The target is a phage tail fibre protein N-terminal domain-containing protein.

Target sequence: MANAVTTDIARQKMCKARAGDITLPTIVGMVFGDGGVGNDGTIIAPLSSDTALKNEVFRKDIENYVYPIPTTCRYSTTLLKNEAEGKNINEIGLIDSDGDLIAIKTFGNKYKDSDMEMVFQIDDEF

Starting antibody Fv, numbered sequentially along each chain: VH: EVQLVESGGGLVKPGGSLRLSCAASGFAIDSKATHWVRQTPEKRLEWVATIFGPQRVKYFPDSVKGRFTISRDNAKNSLYLQMNSLRAEDTAVYYCARVDDKIPNASWSLMAVWGQGTTVTVSS VL: DIVMTQTPLSLSVTPGQPASISCKSSQRLLGRRGRNSLNWYLQKPGQSPQLLIYYGSNRASGVPDRFSGSGSGTDFTLKISRVEAEDVGVYYCMQAFTMLLTFGGGTKVEIK

In silico complex, binder last:
Amino acid sequence: MANAVTTDIARQKMCKARAGDITLPTIVGMVFGDGGVGNDGTIIAPLSSDTALKNEVFRKDIENYVYPIPTTCRYSTTLLKNEAEGKNINEIGLIDSDGDLIAIKTFGNKYKDSDMEMVFQIDDEF
Amino acid sequence: EVQLVESGGGLVKPGGSLRLSCAASGFAIDSKATHWVRQTPEKRLEWVATIFGPQRVKYFPDSVKGRFTISRDNAKNSLYLQMNSLRAEDTAVYYCARVDDKIPNASWSLMAVWGQGTTVTVSS
Amino acid sequence: DIVMTQTPLSLSVTPGQPASISCKSSQRLLGRRGRNSLNWYLQKPGQSPQLLIYYGSNRASGVPDRFSGSGSGTDFTLKISRVEAEDVGVYYCMQAFTMLLTFGGGTKVEIK
């Protein structure tokens, strides 16, 4: 079962943007890490106060997004055959145009084999 | 106005070390991703290092990984490239670069602001 | 790494004539909202590189409209509708889709 959180900085930005004090920065990228599972195999729940993944190993632009329901935006990107090769991906996050971590999701290890592409998705929920 | 000014280039023998500096003005050095890019004598551009702002995560291509490190000094508003175990193929003009704040919602990797460059020559 | 292949290596153009530069990537450069993470830079003689086109087709501030970028997926083109003397220099494409940034080999544009 995956663990997911919207970060405190994301919530603060939404608050300020609704008040008209800032323009809400868009989501531009996805970050991937291998620090979301502990040594005992336990999935580590992300904290809303987190500002970074536990151990970021790769980063790339968002390929696509859709609205599965009106209050959720689902972002996706693909790790290609040679990207993050040999890593156990178990945490991902969304980065906005300010460089801030907006959402985090942790899950069980997904080994990135050199012979496959892997599609990753994470929801920004309101 | 956002500006970047590189310094610290010079002549160094193979196996030597050199530290390049990039002085930033018009923005806080830790607010956006910043990059080092080099231009070889053959006029090829090669990315050599990135440090991301809030997360301080660092990335390097394999050609320099383990030999180069990237850092910042927020008090001096400066970016540094420490180059060790230098080789002849490291001879280049070294630029620092960053994203342009005037492009709305630009990705961290968009290099819109460049410094003037500093020349590193590695020869015996 | 994503390999960026530019053609031609050099162009000699009569002033006022069009020019076209090709850039091909070894992988697709799909970005959000259908934007391609492909940028074009111009390095004029004696100067630093400067951003010309971002996200495949958007002109940077101050870039004349005779410059246009197009293409998608793996095939990208920079066009100059009427080359002027100030357009001489080396043109580079760069993929920015992944953090392992890579440049094309450059295309030197000259006036003949």

All structures and binding effects here are model predictions, and experiments might show otherwise.

The first design combines VH W108->D/VL M99->D. In the starting Fv, the initial reference, the tryptophan rests against target V28, G29 and R59, while the methionine contacts R59 and shares a backbone hydrogen bond with it. Predicted binding is much weaker, and no reliable binding mode emerges. Lost packing or poorly accommodated charge could be responsible, but the two substitutions cannot be judged separately.

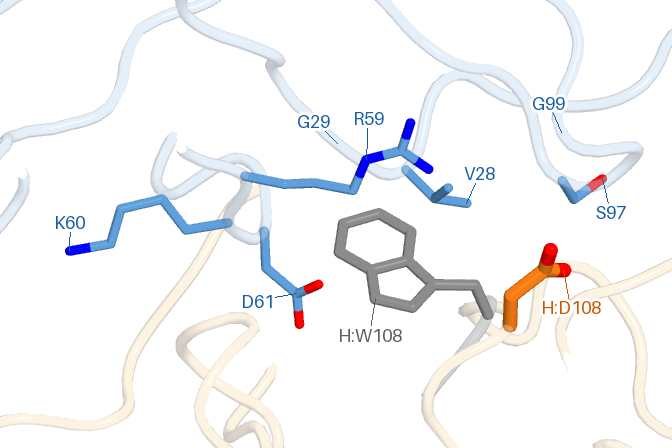
VH W108->D overlaid on the reference pose, with the old side chain gray, the new one orange and target residues, including V28, G29 and R59, blue. Only one of the repeated predictions is pictured each time, with dashes for its possible hydrogen bonds; the description keeps to bonds found in a majority of the models.

VL F97->Y alters a residue that lies against target K60, D61 and E63 and pairs with the D61 backbone. Predicted affinity is essentially unchanged, so phenylalanine stays. Tyrosine keeps the K60 contact and the backbone bond, suggesting that these matter more than the remaining packing.

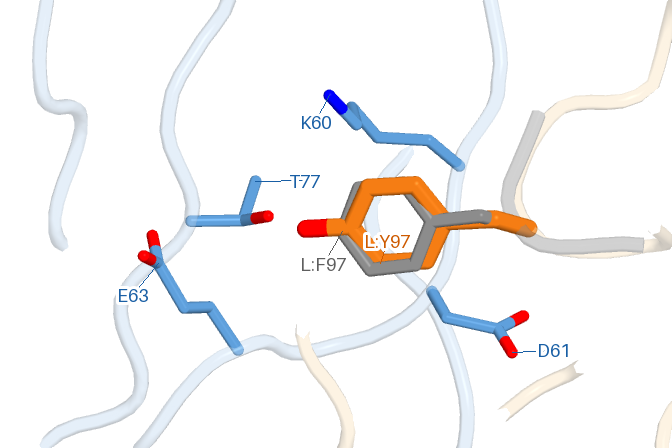
VL F97->Y beside target K60, D61 and E63.

In VH Y59->R/VH S107->D, the original tyrosine contacts target V57 and F58 and hydrogen-bonds to E56 and the F58 backbone, while the serine hydrogen-bonds to target D61. The modelled interaction gets far weaker. The complex is too uncertain to assign contacts, but losing the tyrosine's network or placing an acid beside D61 could each be costly.

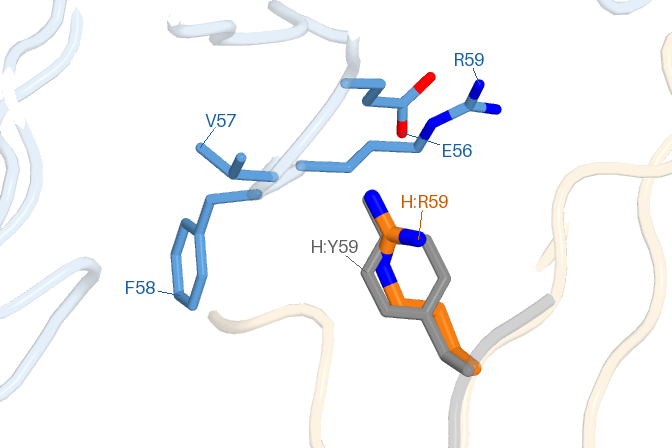
VH Y59->R overlaid on the reference pose near target E56, V57 and F58.

VL R28->N replaces an arginine that only grazes target T78 and L80. Predicted affinity falls. Asparagine makes no stable contact, and VH S107 loses its hydrogen bond to target D61. The effect may be indirect, since the local contacts do not explain it.

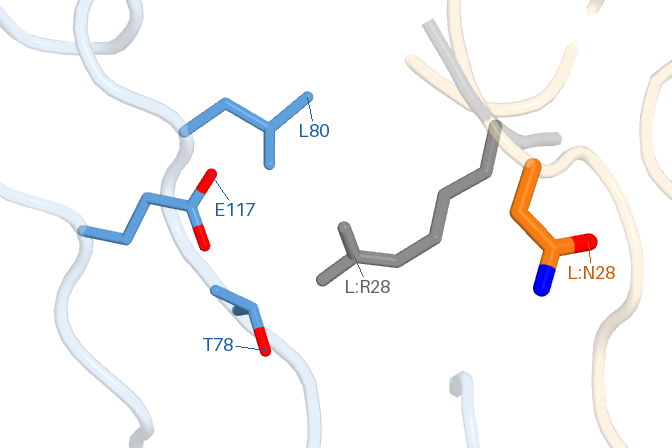
VL R28->N near target T78 and L80.

VL T98->Y changes a threonine lying against target F58 and K60. The substitution is predicted to be severely damaging. The Fv can no longer be placed reliably, perhaps because the ring is too large for this space.

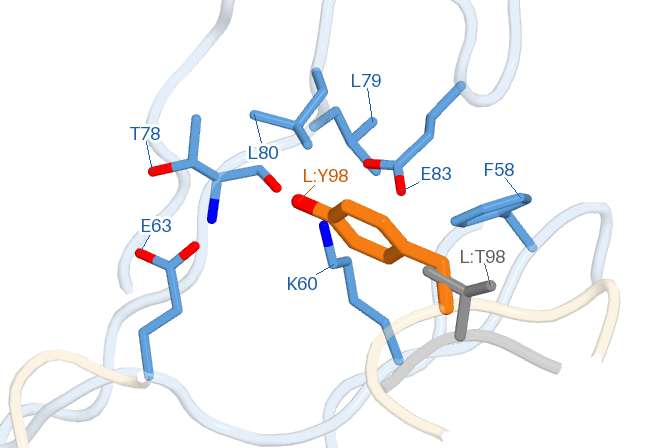
VL T98->Y overlaid on the reference pose beside target F58 and K60.

The next design carries VH V57->Y, at a valine that touches target E56. Predicted affinity decreases sharply. No dependable pose results, and a plausible cause is crowding where the compact valine fitted.

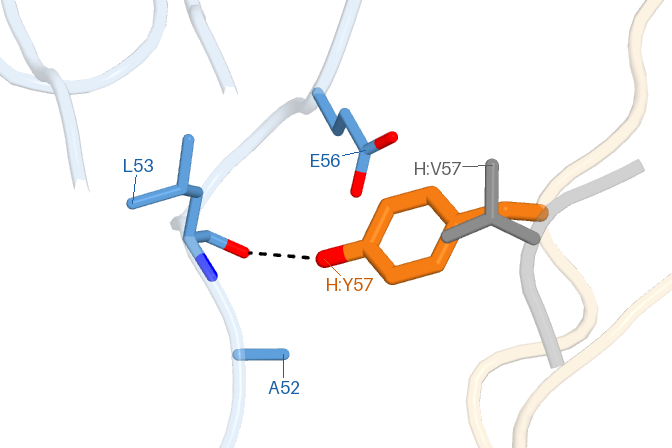
VH V57->Y with target A52, L53 and E56.

VL R32->I removes an arginine that contacts target V28 and I62 and hydrogen-bonds to the backbones of I27 and I62. Predicted binding is stronger, and this design becomes the reference. Isoleucine lies along target I62, E63, N64 and Y65, while VL R33 leaves Y65 and takes over the bond to I27. Nonpolar packing along this stretch probably helps, even though VH S107 loses its bond to target D61.

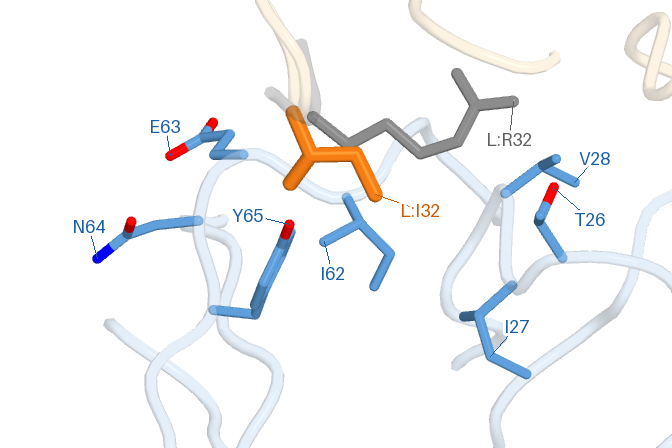
VL R32->I with target I27, V28 and I62 through Y65.

VH Y59->L replaces the tyrosine that covers target E56, V57 and F58 and hydrogen-bonds to E56 and the F58 backbone. Predicted affinity falls steeply, leaving no well-defined complex. Leucine has neither ring nor hydroxyl, so hydrophobicity alone appears insufficient here.

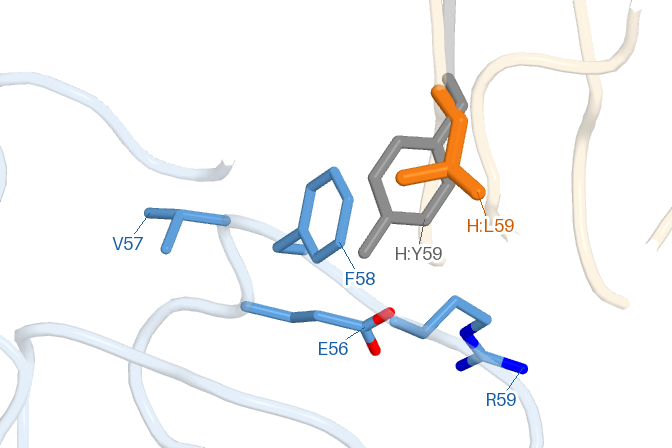
VH Y59->L beside target E56, V57 and F58.

VL F97->L exchanges the phenylalanine that meets target K60, D61 and E63. The change is predicted to be tolerated, without a gain, and is not kept. Leucine preserves the K60 contact and the backbone bond to D61, so aromaticity seems unnecessary. Other shifts may offset one another: VH S107 regains its bond to target D61, for example, while VL R33 loses its bond to target I27.

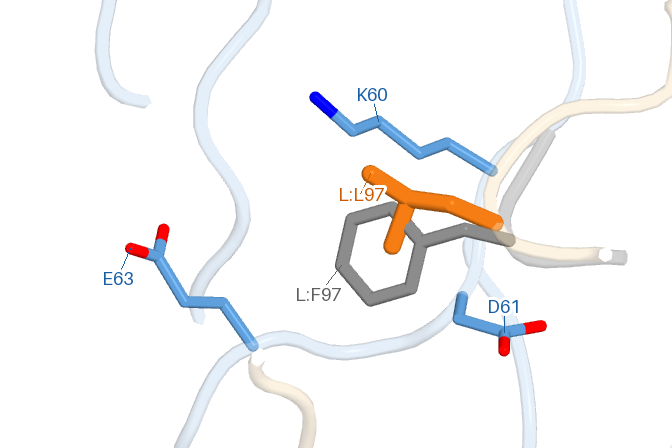
VL F97->L beside target K60, D61 and E63.

VL S37->Y replaces a serine hydrogen-bonded to target D61. Predicted binding is far weaker, with no trustworthy pose. Tyrosine also carries a hydroxyl, but its ring probably pushes that group out of position and crowds the interface.

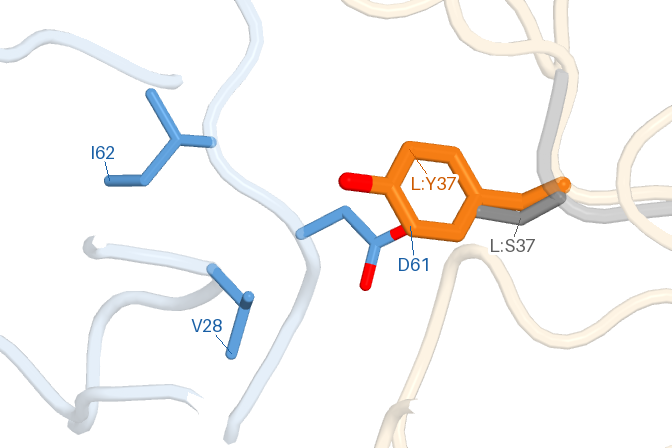
VL S37->Y overlaid on the reference pose near target V28, D61 and I62.

VH G53->K adds a side chain where glycine has no stable target contact. Predicted affinity rises greatly, making this the new reference. Lysine forms a salt bridge with target D100, touches G99 and hydrogen-bonds to the D98 backbone, so its charge likely complements this acidic loop. Nearby, VH K32, P54 and R56 gain contacts with target D98, A52 and L53, respectively, while VH Q55 releases target T51 and A52.

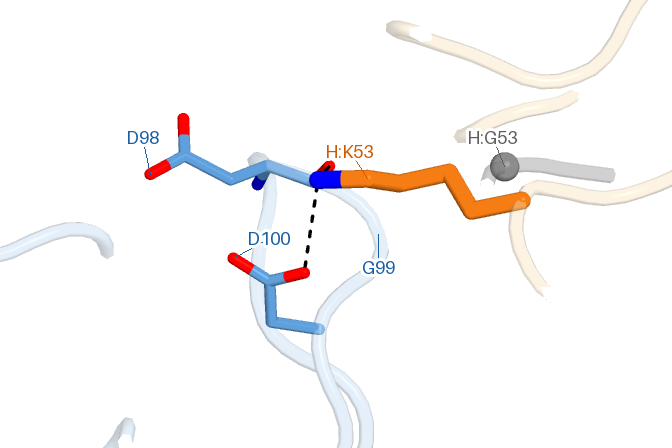
VH G53->K with target D98, G99 and D100.

In VL M99->S, the outgoing methionine contacts target F58 and R59 and pairs with the R59 backbone. The modelled interaction gets stronger, and serine is carried forward. It gives up F58 but keeps the R59 interactions and adds a hydrogen bond to that residue's backbone. These contacts alone do not establish the reason for the gain.

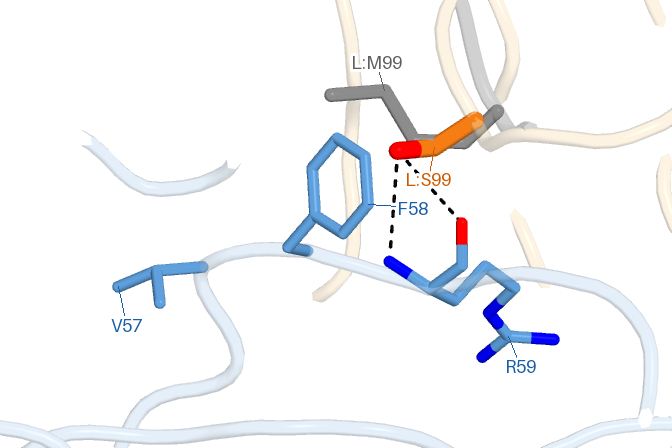
VL M99->S beside target V57, F58 and R59.

VL S99->Y then replaces that serine, which touches target R59 and bonds to its backbone through both side chain and main chain. Predicted affinity holds about level, and the reference stands. Tyrosine contacts target F58 and retains the backbone pairing, suggesting that small size is not required.

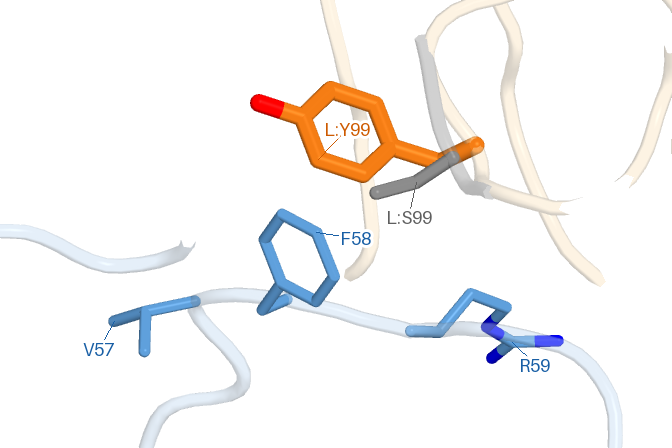
VL S99->Y beside target V57, F58 and R59.

VL S99->A removes the hydroxyl that bonds to the target R59 backbone. Predicted binding is about the same, so serine stays. Alanine keeps only the backbone pairing, and VH Y59 gains a bond to the target R59 backbone. With serine, tyrosine and alanine comparable, the main chain seems to do most of the work, and methionine's disadvantage remains unexplained.

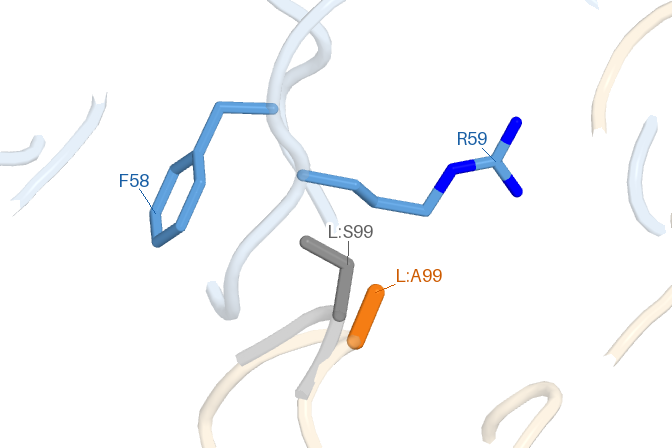
VL S99->A beside target F58 and R59.

VH W108->D/VL T98->I changes a tryptophan that now contacts target V28, G29, R59 and K60, and a threonine against target F58 and K60. Predicted affinity increases, and both substitutions enter the reference. Isoleucine retains the threonine's partners, while aspartate only brushes target R59 and G99. VH K53 loses its contact with target G99, and VH N105 its bond to target S97. Isoleucine may offer better nonpolar packing with a threonine-like branched shape, and aspartate may suit the nearby arginine, but neither effect is isolated. The result hints that VL M99->D contributed to the first design's loss, although the backgrounds differ.

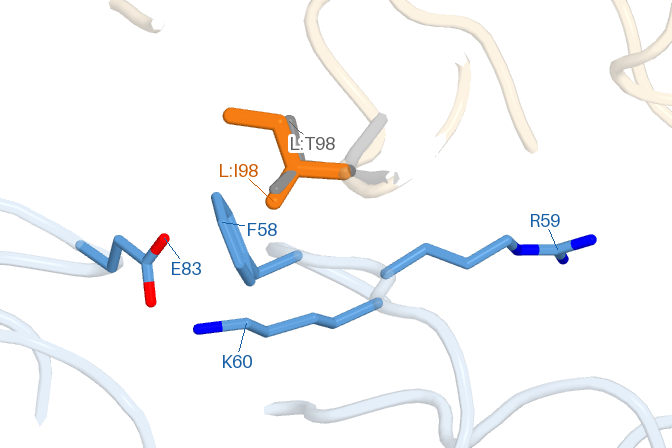
VL T98->I with target F58, R59, K60 and E83.

VL R35->M replaces an arginine in marginal contact with target V28. Predicted affinity hardly moves, and arginine is retained. Methionine finds no lasting contact, consistent with a peripheral position.

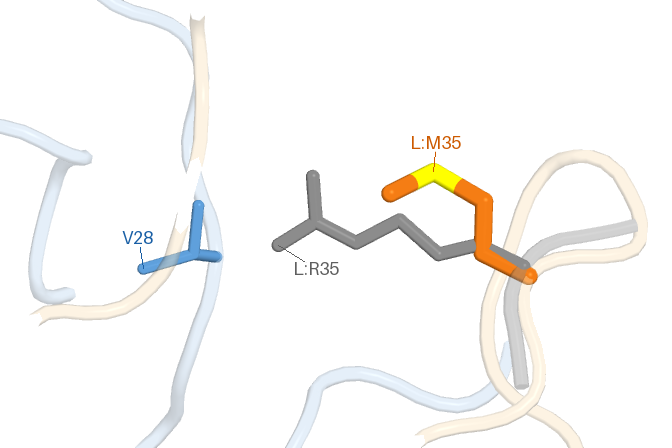
VL R35->M near target V28.

The best design overall carries VH G53->K/VH W108->D/VL R32->I/VL T98->I/VL M99->S. Its interface is modelled with confidence, and its predicted binding is much stronger than that of the starting Fv.

Final sequence: VH: EVQLVESGGGLVKPGGSLRLSCAASGFAIDSKATHWVRQTPEKRLEWVATIFKPQRVKYFPDSVKGRFTISRDNAKNSLYLQMNSLRAEDTAVYYCARVDDKIPNASDSLMAVWGQGTTVTVSS VL: DIVMTQTPLSLSVTPGQPASISCKSSQRLLGIRGRNSLNWYLQKPGQSPQLLIYYGSNRASGVPDRFSGSGSGTDFTLKISRVEAEDVGVYYCMQAFISLLTFGGGTKVEIK

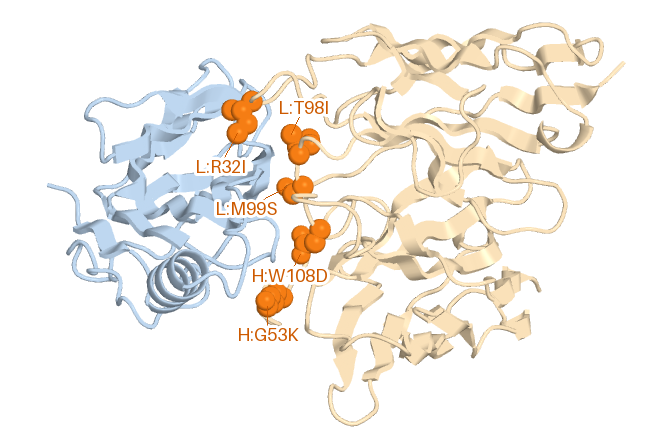
The final complex, with the target pale blue, the binder pale orange and side chains that differ from the start as orange spheres.

The predictions favor a binder that follows the target from E56 to Y65, with the backbones of VL 97 and VL 99 paired to target D61 and R59. Side chains there can vary: phenylalanine, tyrosine or leucine at VL 97, and serine, alanine or tyrosine at VL 99. Preferences appear tighter for tyrosine at VH 59, compact valine at VH 57, a small hydrogen-bonding residue at VL 37 and a branched residue at VL 98. Isoleucine at VL 32 suits target I62 through Y65, and lysine at VH 53 suits the acidic loop at target D98 to D100. Tryptophan at VH 108 is dispensable, at least alongside VL I98. The predictions disfavor tyrosine's bulk at VH 57, VL 37 and VL 98, loss of VH Y59 and asparagine at VL 28. Aspartate at VH 107 or VL 99 also warrants caution, though each appears only in a paired substitution.